# Substitutions in a minibinder against an ATP-grasp protein

The target is an ATP-grasp domain-containing protein from Bacillota, possibly a single domain of it: MGKVYLKTKFDNEIKMEIPHSVNIANAMYGFRELGAEIIPYHMIDEIYDKVTREDIVLDYIAQCNSIFVKFGITPRIPDYPDVLKPFLGRRIWKDTINSISRNEEKWSAGYFVKPVISKAFTGKIIGSISDLVGCGNYSEDYEVLVSEPLDICAEWRCFILYDEIVDVRPYGLLLDKSRKSYKYHYDFKVLDSMMEVFVKWEERPVACSMDICVTKDGKTLLVELNDSYALGCYGLASIFYAKLISARWSQLMGVRDEFHF

The starting binder has 88 residues: RRRFDSDDDDDDLEQFFDEAAEFAMQFGMDSEDFYEYIKIFLYFLGLDNFSEVSKEDFEKILKLLKKYIKADYNGDDDDDDDFFFRRR

The predicted pose of the binder on its target:
């Protein structure tokens, strides 16, 4: 049975070691309930040489990816898979951050921009030069995904485990999503159509989120996909969250998922 | 009926539970999510159930709730200070 490594920090106010985030805490509790051996650590270097293919690491995406690279695995960010392109409802293209910052037409357009490689910055709408703060600099350039804006009224995270949606939860800022989740509804038939395409995609993740929205004109659209080791739980029951993480870690490592059931 | 302010509870414990629930509701957390997080925090304190909670333990639960819920439930994975990568 593999081990579950748990990123922790010492909290000076509470005077105890705590999981580094609420998502890590939720996953840890789920793995505890599944009977996993949990081993806390502070920095990935402490465990890098100890981690085997049968182990799971509860950490941020950059740290998880460093472990995958140790085993010759480079996970691809799913974002907007070509097979689901008909559900995007907006144009998405690649650009670079310096190309955008040097061109007033681009940075004034109000497009949504996020980095291609890891979370170099949090994706956001760029509509003025002040919106570029924290997105890059003129001496280093990097690739970004650019999207036409959507008039999103509400969003949901559909948690997928072995080709089944196990839960659908409101997504976004806590106060904002609580107000919107009672007012807006997504179209189940559109979600079913997304799933029909998803399950036929040969390279699909066995566990991920499919983030969807409803727009002002009533359309149900795909926002993005996220890998199950790189997504927030938004209150997903801890056992399911642990199972999603285990499923994707095992798939990427090429080992049997010990918590399948 | 069965309520948290029953004869088995004291006023201090009821007050702390109400405070934790009120905080969670201010951030749009429903009751099922709230109870799930309470179970997680009890585990951190080495407690099996709510009846074992001292006043000091419950103050830690409130601090944990505030730290985790405010920071991570809002979806913020990154520092907000500076997203430009510069070595110091």
């Amino acid at each position: 049975m593999g081990k579950v490594y748990l990123k922790t920090k010492f909290d000076n106010e509470i005077k105890m070691e705590i999981p580094h985030s609420v998502n890590i805490a939720n996953a840890m509790y789920g793995f505890r309930e599944l009977g996993a051996e949990i081993i806390p650590y502070h920095m990935i270097d402490e465990i890098y040489d100890k981690v085997t293919r049968e182990d799971i690491v509860l950490d941020y995406i950059a740290q998880c990816n460093s472990i995958f690279v140790k085993f010759g695995i480079t996970p691809r960010i799913p974002d907007y898979p070509d097979v689901l392109k008909p559900f995007l409802g907006r144009r998405i293209w690649k650009d670079t951050i310096n190309s955008i910052s040097r061109n007033e037409e681009k940075w004034s357009a109000g497009y949504f921009v996020k980095p291609v490689i890891s979370k170099a910055f949090t994706g956001k709408i760029i509509g003025s030069i002040s919106d570029l703060v924290g997105c890059g600099n003129y001496s280093e350039d990097y690739e970004v995904l650019v999207s036409e804006p959507l008039d999103i009224c509400a969003e949901w995270r559909c948690f997928i485990l072995y080709d089944e949606i196990v839960d659908v939860r409101p997504y976004g800022l806590l106060l904002d999503k609580s107000r919107k989740s009672y007012k807006y509804h997504y179209d189940f038939k559109v979600l079913d159509s997304m799933m029909e395409v998803f399950v036929k995609w040969e390279e699909r993740p066995v566990a991920c989120s499919m983030d969807i929205c409803v727009t002002k004109d009533g359309k149900t659209l795909l926002v993005e996909l996220n890998d199950s080791y790189a997504l927030g739980c938004y209150g997903l029951a801890s056992i399911f969250y642990a199972k999603l993480i285990s499923a994707r870690w095992s798939q990427l490592m090429g080992v049997r998922d010990e918590f399948h059931f | 009926r069965r309520r948290f302010d029953s004869d088995d509870d004291d006023d201090d414990l009821e007050q702390f539970f109400d405070e934790a629930a009120e905080f969670a509701m201010q951030f749009g957390m429903d009751s099922e999510d709230f109870y799930e997080y309470i179970k997680i925090f009890l585990y951190f304190l080495g407690l099996d159930n709510f009846s074992e909670v001292s006043k000091e333990d419950f103050e830690k639960i409130l601090k944990l709730l505030k730290k985790y819920i405010k920071a991570d439930y809002n979806g913020d994975d990154d520092d907000d200070d500076d997203f430009f990568f510069r070595r110091r």

The binder's second and third helices lie against a largely hydrophobic target patch that includes Ile14, Ile18, Pro19, Val22, Ala25, Met28 and Tyr29. The target's Asp11, Glu13, Arg32 and Arg169 add charge to the site. All structures and outcomes here are computed, and none has been checked by experiment. Each variant is made from the best design so far, called the incumbent.

## Gln26Glu, Tyr43Arg and Asp82Asn

Binder Tyr43 rests against target Met28, Tyr29 and Arg32, while Gln26 and Asp82 have no stable partners. Do these substitutions raise, lower or preserve predicted binding?

They lower it sharply, and the starting design stays. No reliable pose emerges, though repulsion between the new arginine and target Arg32 is a plausible cause.

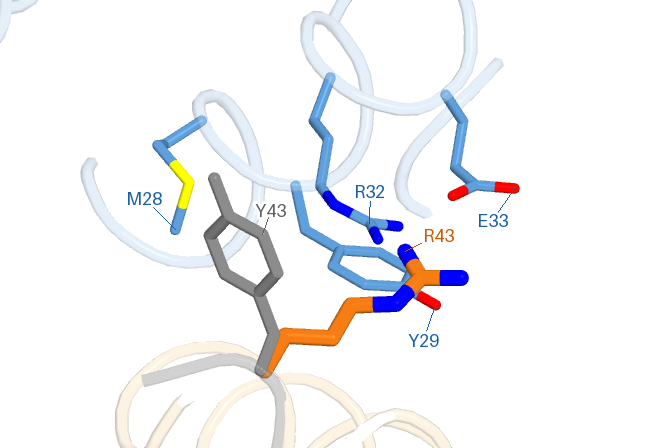
Tyr43Arg is overlaid on the earlier pose, with the old side chain gray, the new one orange, and target Met28, Tyr29, Arg32 and Glu33 blue. Only one of the repeated predictions is pictured each time, with dashes for its possible hydrogen bonds; some don't hold up in repeat predictions, and the text doesn't count them.

## Lys67Ile and Asp77Phe

Binder Lys67 forms salt bridges with target Asp11 and Glu13 and touches Ile14; binder Asp77 makes no lasting contact. Would you agree that this variant is a better predicted binder?

It comes out about equal and is set aside. Ile67 meets target Ile18 in a shifted pose, and Phe77 remains free. Hydrophobic contact may offset the lost salt bridges.

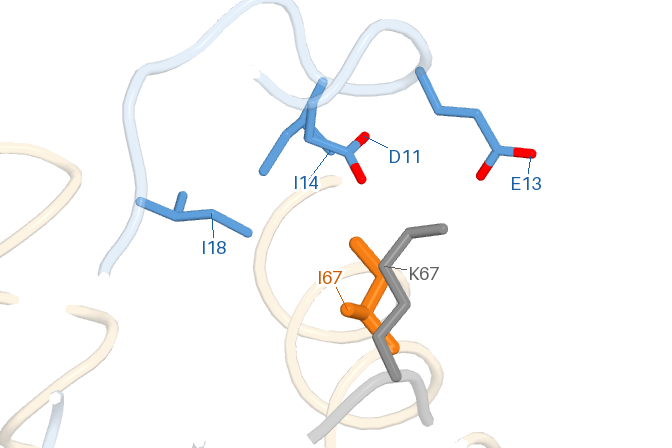
Lys67Ile appears with target Asp11, Glu13, Ile14 and Ile18.

## Phe44Tyr and Gly75Tyr

Binder Phe44 sits against target Pro19, Ala25 and Met28, while the binder's loop residue Gly75 is unengaged. What do tyrosines here do to predicted affinity?

They lower it, so neither is kept. The binder cannot be placed with confidence. The added hydroxyl at 44 may fit poorly among nonpolar neighbors, but Gly75Tyr could also contribute.

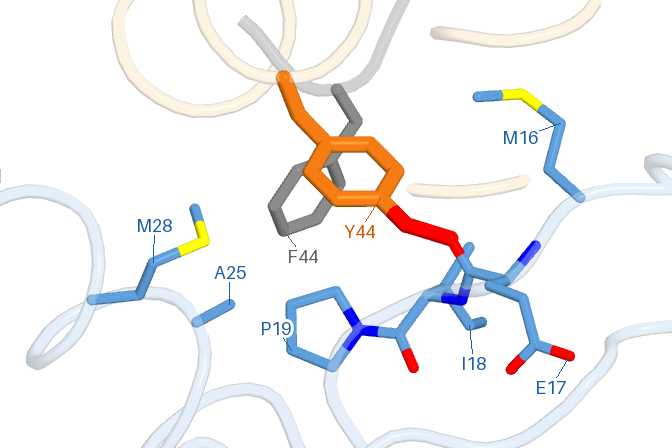
Phe44Tyr is shown near target Met16, Ile18, Pro19, Ala25 and Met28.

## Phe44Ile and Phe83Pro

The same Phe44 ring is replaced, along with Phe83 in the binder's tail, which grazes target Phe121 and Thr122. Does modelled binding rise, fall or hold?

It rises greatly, and this variant becomes the incumbent. Ile44 contacts target Pro19, Pro83 brushes target Thr122, and binder Arg88 reaches target Ile152 as the pose moves. A smaller hydrophobic residue may seat the helix better, or proline may restrain the tail; their effects are not separated.

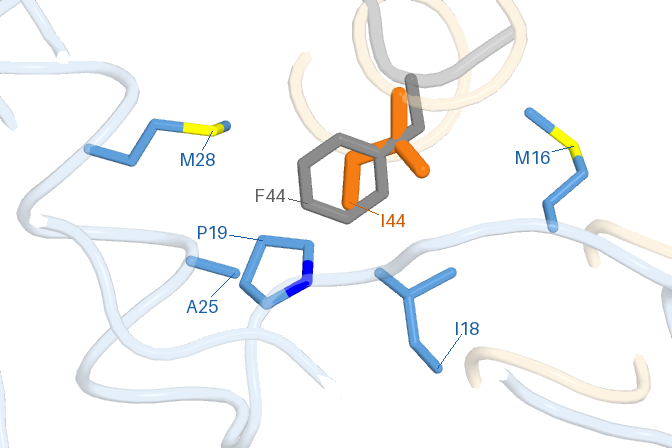
Phe44Ile is drawn with target Met16, Ile18, Pro19, Ala25 and Met28.

## Ile40Ser and Phe84Arg

Ile40, in the binder's second helix, lies on target Ala25, Asn26 and Tyr29. In the tail, Phe84 has no regular partner. Is it fair to expect better binding?

No, predicted binding is worse, and the incumbent stands. Ser40 only skims the same residues, and Arg84 finds no partner. Lost hydrophobic packing at 40 is the likelier cause.

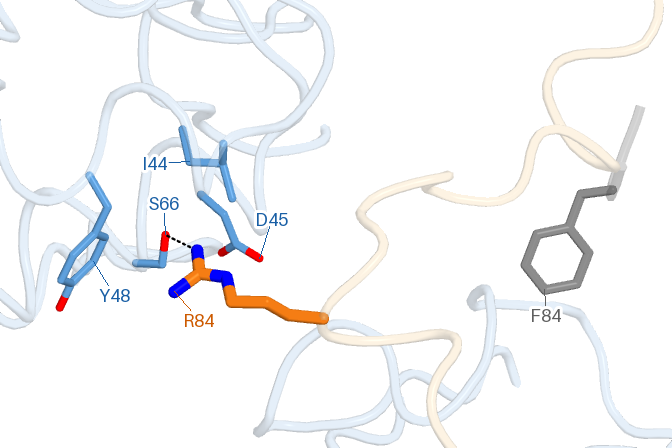
Phe84Arg is shown with target Ile44, Asp45, Tyr48 and Ser66, the old binder overlaid on the new pose.

## Asp48Lys, Ala71Gln and Phe84Arg

None of these binder residues, Ala71 in the third helix and the others in loops, touches the target consistently. What does replacing them do to computed affinity?

Nothing meaningful, so they are dropped. Gln71 hydrogen-bonds to the backbone of target His20. Arg84 meets target Phe112, Gly123 and Glu224, but the target's nearby Lys114 may repel it and cancel any gain.

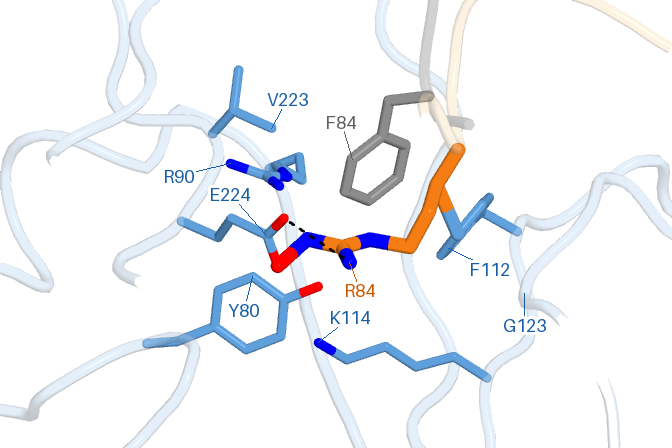
Phe84Arg appears among target Phe112, Lys114, Gly123 and Glu224.

## Gln26Glu and Asp79Gly

Gln26 in the binder's first helix is unengaged, and binder Asp79 only brushes target Tyr60. Is predicted binding raised, lowered or preserved?

It is preserved, and the incumbent stays. Glu26 grazes target Leu175, and Gly79 still grazes Tyr60. Tolerance of Gln26Glu here suggests that its companions caused the first variant's decline.

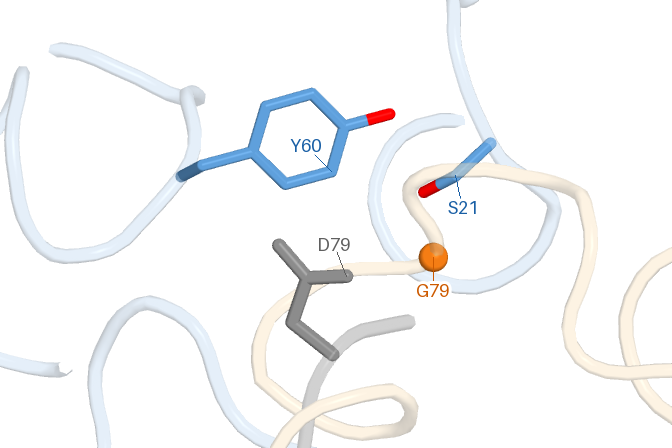
Asp79Gly is shown with target Ser21 and Tyr60, the old binder overlaid on the new pose.

## Gln26Glu, Asp33Met and Asp78Ser

Binder Asp33 forms a salt bridge with target Arg169. The binder's Asp78 skims target Tyr60, and its Gln26 is free. Would you call this variant a better predicted binder?

It is about equal and is not adopted. Met33 lies against target Tyr234 and Gly235, while binder Asp30 and Glu32 take over pairing with Arg169, which probably compensates for the missing aspartate.

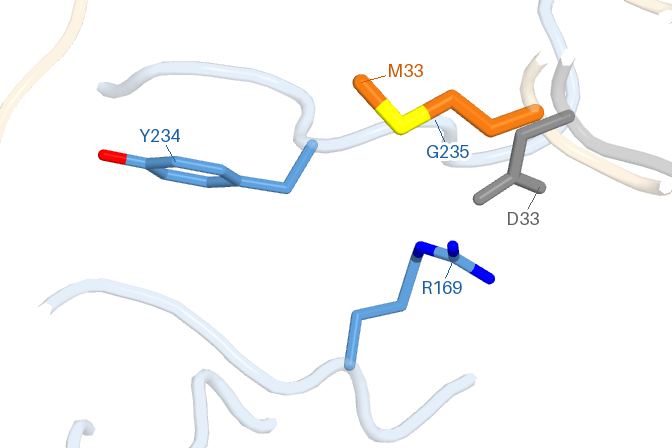
Asp33Met appears with target Arg169, Tyr234 and Gly235.

## Tyr43Asp and Pro83Ser

Binder Tyr43 covers target Met28, Tyr29 and Arg32, and binder Pro83 lightly touches target Thr122. What happens to predicted affinity?

It falls, and the incumbent remains. Asp43 gains a salt bridge with Arg32 but leaves Met28, and the Ser83 backbone hydrogen-bonds to target Tyr234. The new bonds may not repay the cost of partly burying a charge or loosening the tail.

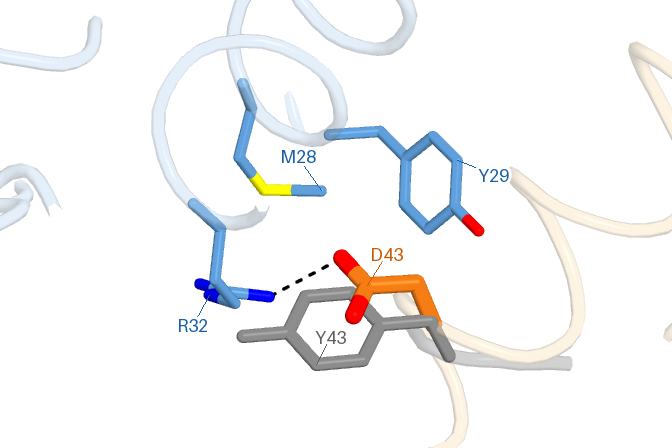
Tyr43Asp is drawn beside target Met28, Tyr29 and Arg32.

## Leu45His, Tyr68Phe and Arg87Ser

Binder Leu45 touches target Met16, and binder Arg87 touches target Phe112. Binder Tyr68 hydrogen-bonds to the target's Pro19 backbone and lies against Pro19, Ser21, Val22 and Ala25. Does modelled binding rise, fall or hold?

It falls steeply, and the variant is discarded. Phe68 retains only Ser21 and Val22, His45 still meets Met16, and Ser87 grazes target Glu224. Losing the tyrosine's hydrogen bond is a likely contributor, though no substitution is tested alone.

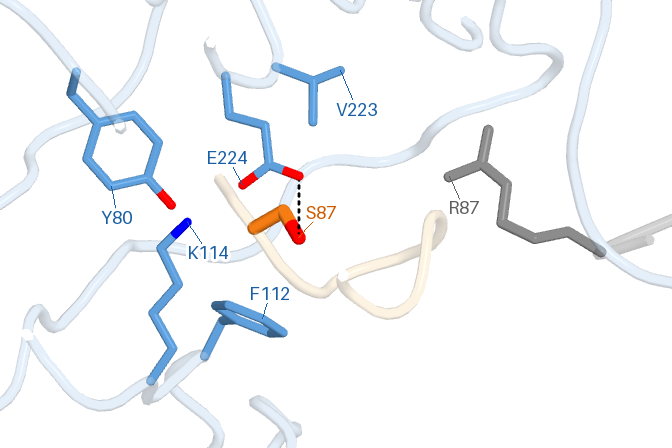
Arg87Ser is shown with target Phe112, Lys114 and Glu224, the old binder overlaid on the new pose.

## Gly28Pro and Pro83Gln

In the binder's loops, Gly28 has no stable contact and Pro83 brushes target Thr122. Would you agree that this variant should bind better?

The prediction is about level, so the incumbent stays. Pro28 meets target Pro170, Gln83 has no lasting partner, and binder Ile44 adds target Ile18. The contacts do not explain the lack of gain.

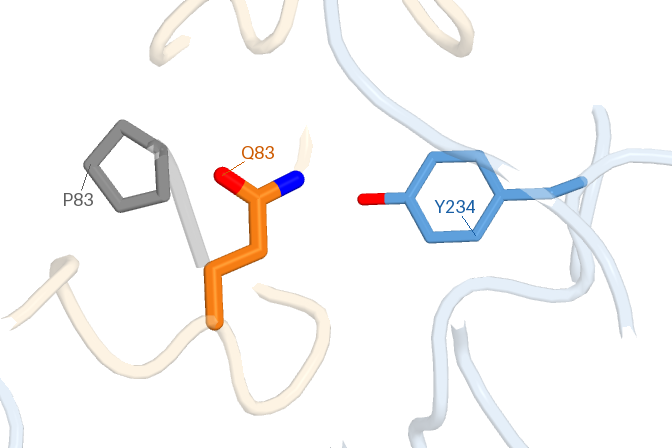
Pro83Gln is shown with target Tyr234, the old binder overlaid on the new pose.

## Asp33Met, Tyr43Asn and Phe84Arg

Binder Asp33 pairs with target Arg169, binder Tyr43 rests on target Met28, Tyr29 and Arg32, and binder Phe84 is unengaged. What do these substitutions do to predicted affinity?

They raise it, making this variant the incumbent. Met33 lies on target Leu174, Tyr234 and Gly235, while binder Asp30 and Glu32 pair with Arg169. Asn43 keeps Tyr29 and hydrogen-bonds to Arg32 without adding charge.

Arg84 now forms salt bridges with target Glu155, Asp211 and Glu224 and hydrogen-bonds to Tyr171. This acidic cluster should suit arginine despite nearby target Arg157. Since earlier variants carrying Met33 or Arg84 bring no gain, the benefit probably depends on the combination and its shifted pose.

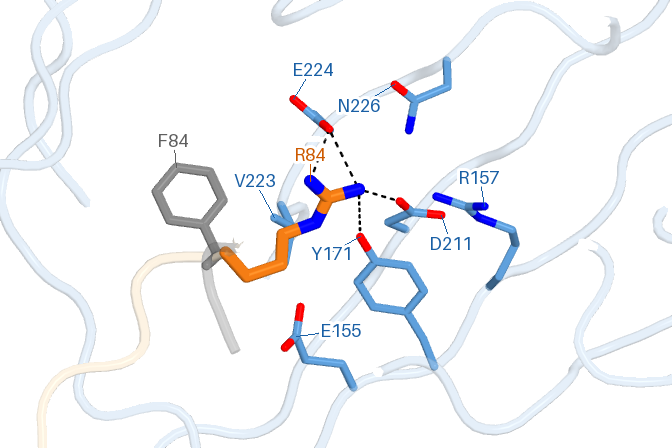
Phe84Arg appears among target Glu155, Arg157, Tyr171, Asp211 and Glu224.

## Glu36Val and Tyr37Trp

Binder Glu36 lies along target Gly235, Leu236 and Ala237 and hydrogen-bonds to the Ser238 backbone. Binder Tyr37 touches target Val22. Is computed binding raised, lowered or preserved?

It is preserved, and neither substitution is kept. Val36 contacts only Gly235, while Trp37 stays on Val22. The hydrogen bond seems dispensable, and another aromatic ring apparently serves at 37.

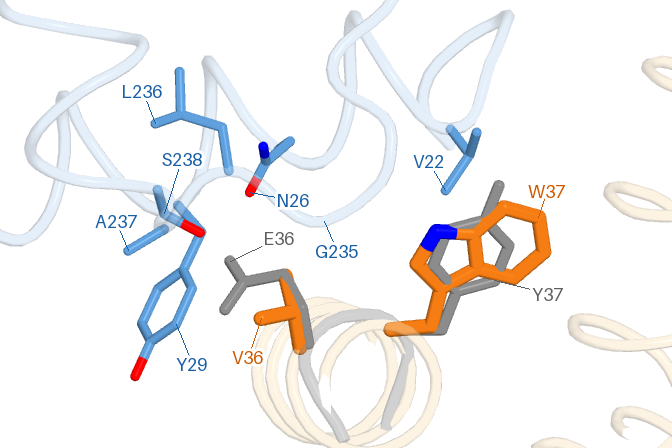
Glu36Val and Tyr37Trp are drawn with target Val22, Gly235, Leu236, Ala237 and Ser238.

## Phe27Trp, Tyr37Val and Tyr68Leu

Binder Phe27 touches target Leu175, and binder Tyr37 and Tyr68 share target Val22. Tyr68 also meets target Ser21 and bonds to the Pro19 backbone. Is it fair to expect a better binder?

No, predicted binding is far worse, and the incumbent stands. With no trustworthy pose the cause is uncertain. Removing both rings around Val22 may undermine the interface, or the larger Trp27 may interfere.

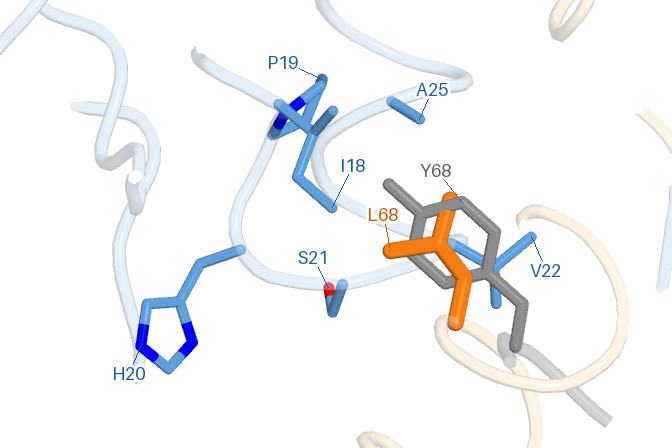
Tyr68Leu is shown near target Pro19, His20, Ser21 and Val22.

## Glu36Gln, Arg86Thr and Arg87Gln

Binder Glu36 contacts the target from Gly235 to Ser238. In the tail, Arg86 forms a salt bridge with target Glu155, and Arg87 grazes target Ile125. What does removing these charges do to predicted affinity?

It holds steady, and the incumbent is retained. Gln36 hydrogen-bonds to target Asn26 and keeps Gly235 and Leu236, while Thr86 and Gln87 make only glancing contacts. The Arg86 salt bridge appears unnecessary in this setting.

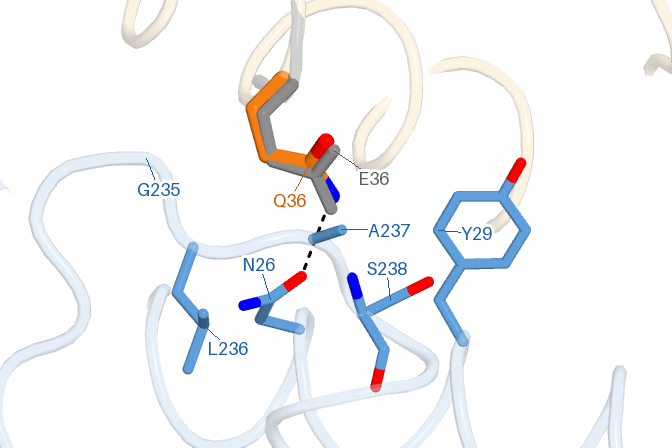
Glu36Gln appears with target Asn26, Tyr29, Gly235 and Leu236.

## The resulting design

The best design overall, predicted to bind far better than the start, carries Asp33Met, Tyr43Asn, Phe44Ile, Phe83Pro and Phe84Arg: RRRFDSDDDDDDLEQFFDEAAEFAMQFGMDSEMFYEYIKIFLNILGLDNFSEVSKEDFEKILKLLKKYIKADYNGDDDDDDDPRFRRR

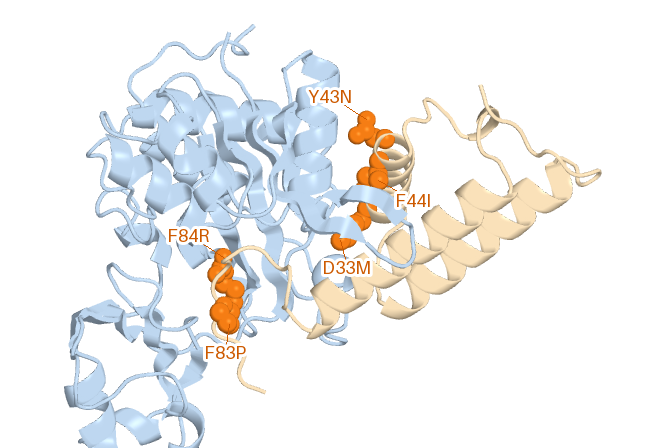
The whole complex shows the target in pale blue and the binder in pale orange, with substituted side chains as orange spheres.

## What this target wants

The predictions favor aliphatic side chains at binder positions 40 and 44, facing the target around Ala25 and Pro19. They also favor aromatic rings at 37 and 68 around target Val22, with tyrosine at 68 to reach the Pro19 backbone.

Beyond that core, the favored combination is methionine at 33 against target Tyr234, acids at 30 and 32 for target Arg169, neutral asparagine at 43 beside target Arg32, and proline at 83 followed by an arginine in the target's acidic cluster. Binder positions 36, 67 and 86 appear more forgiving.

The predictions argue against either charge at 43, tyrosine at 44, serine at 40 and replacing Tyr68. Every variant combines substitutions, so each of these single-position preferences remains an inference.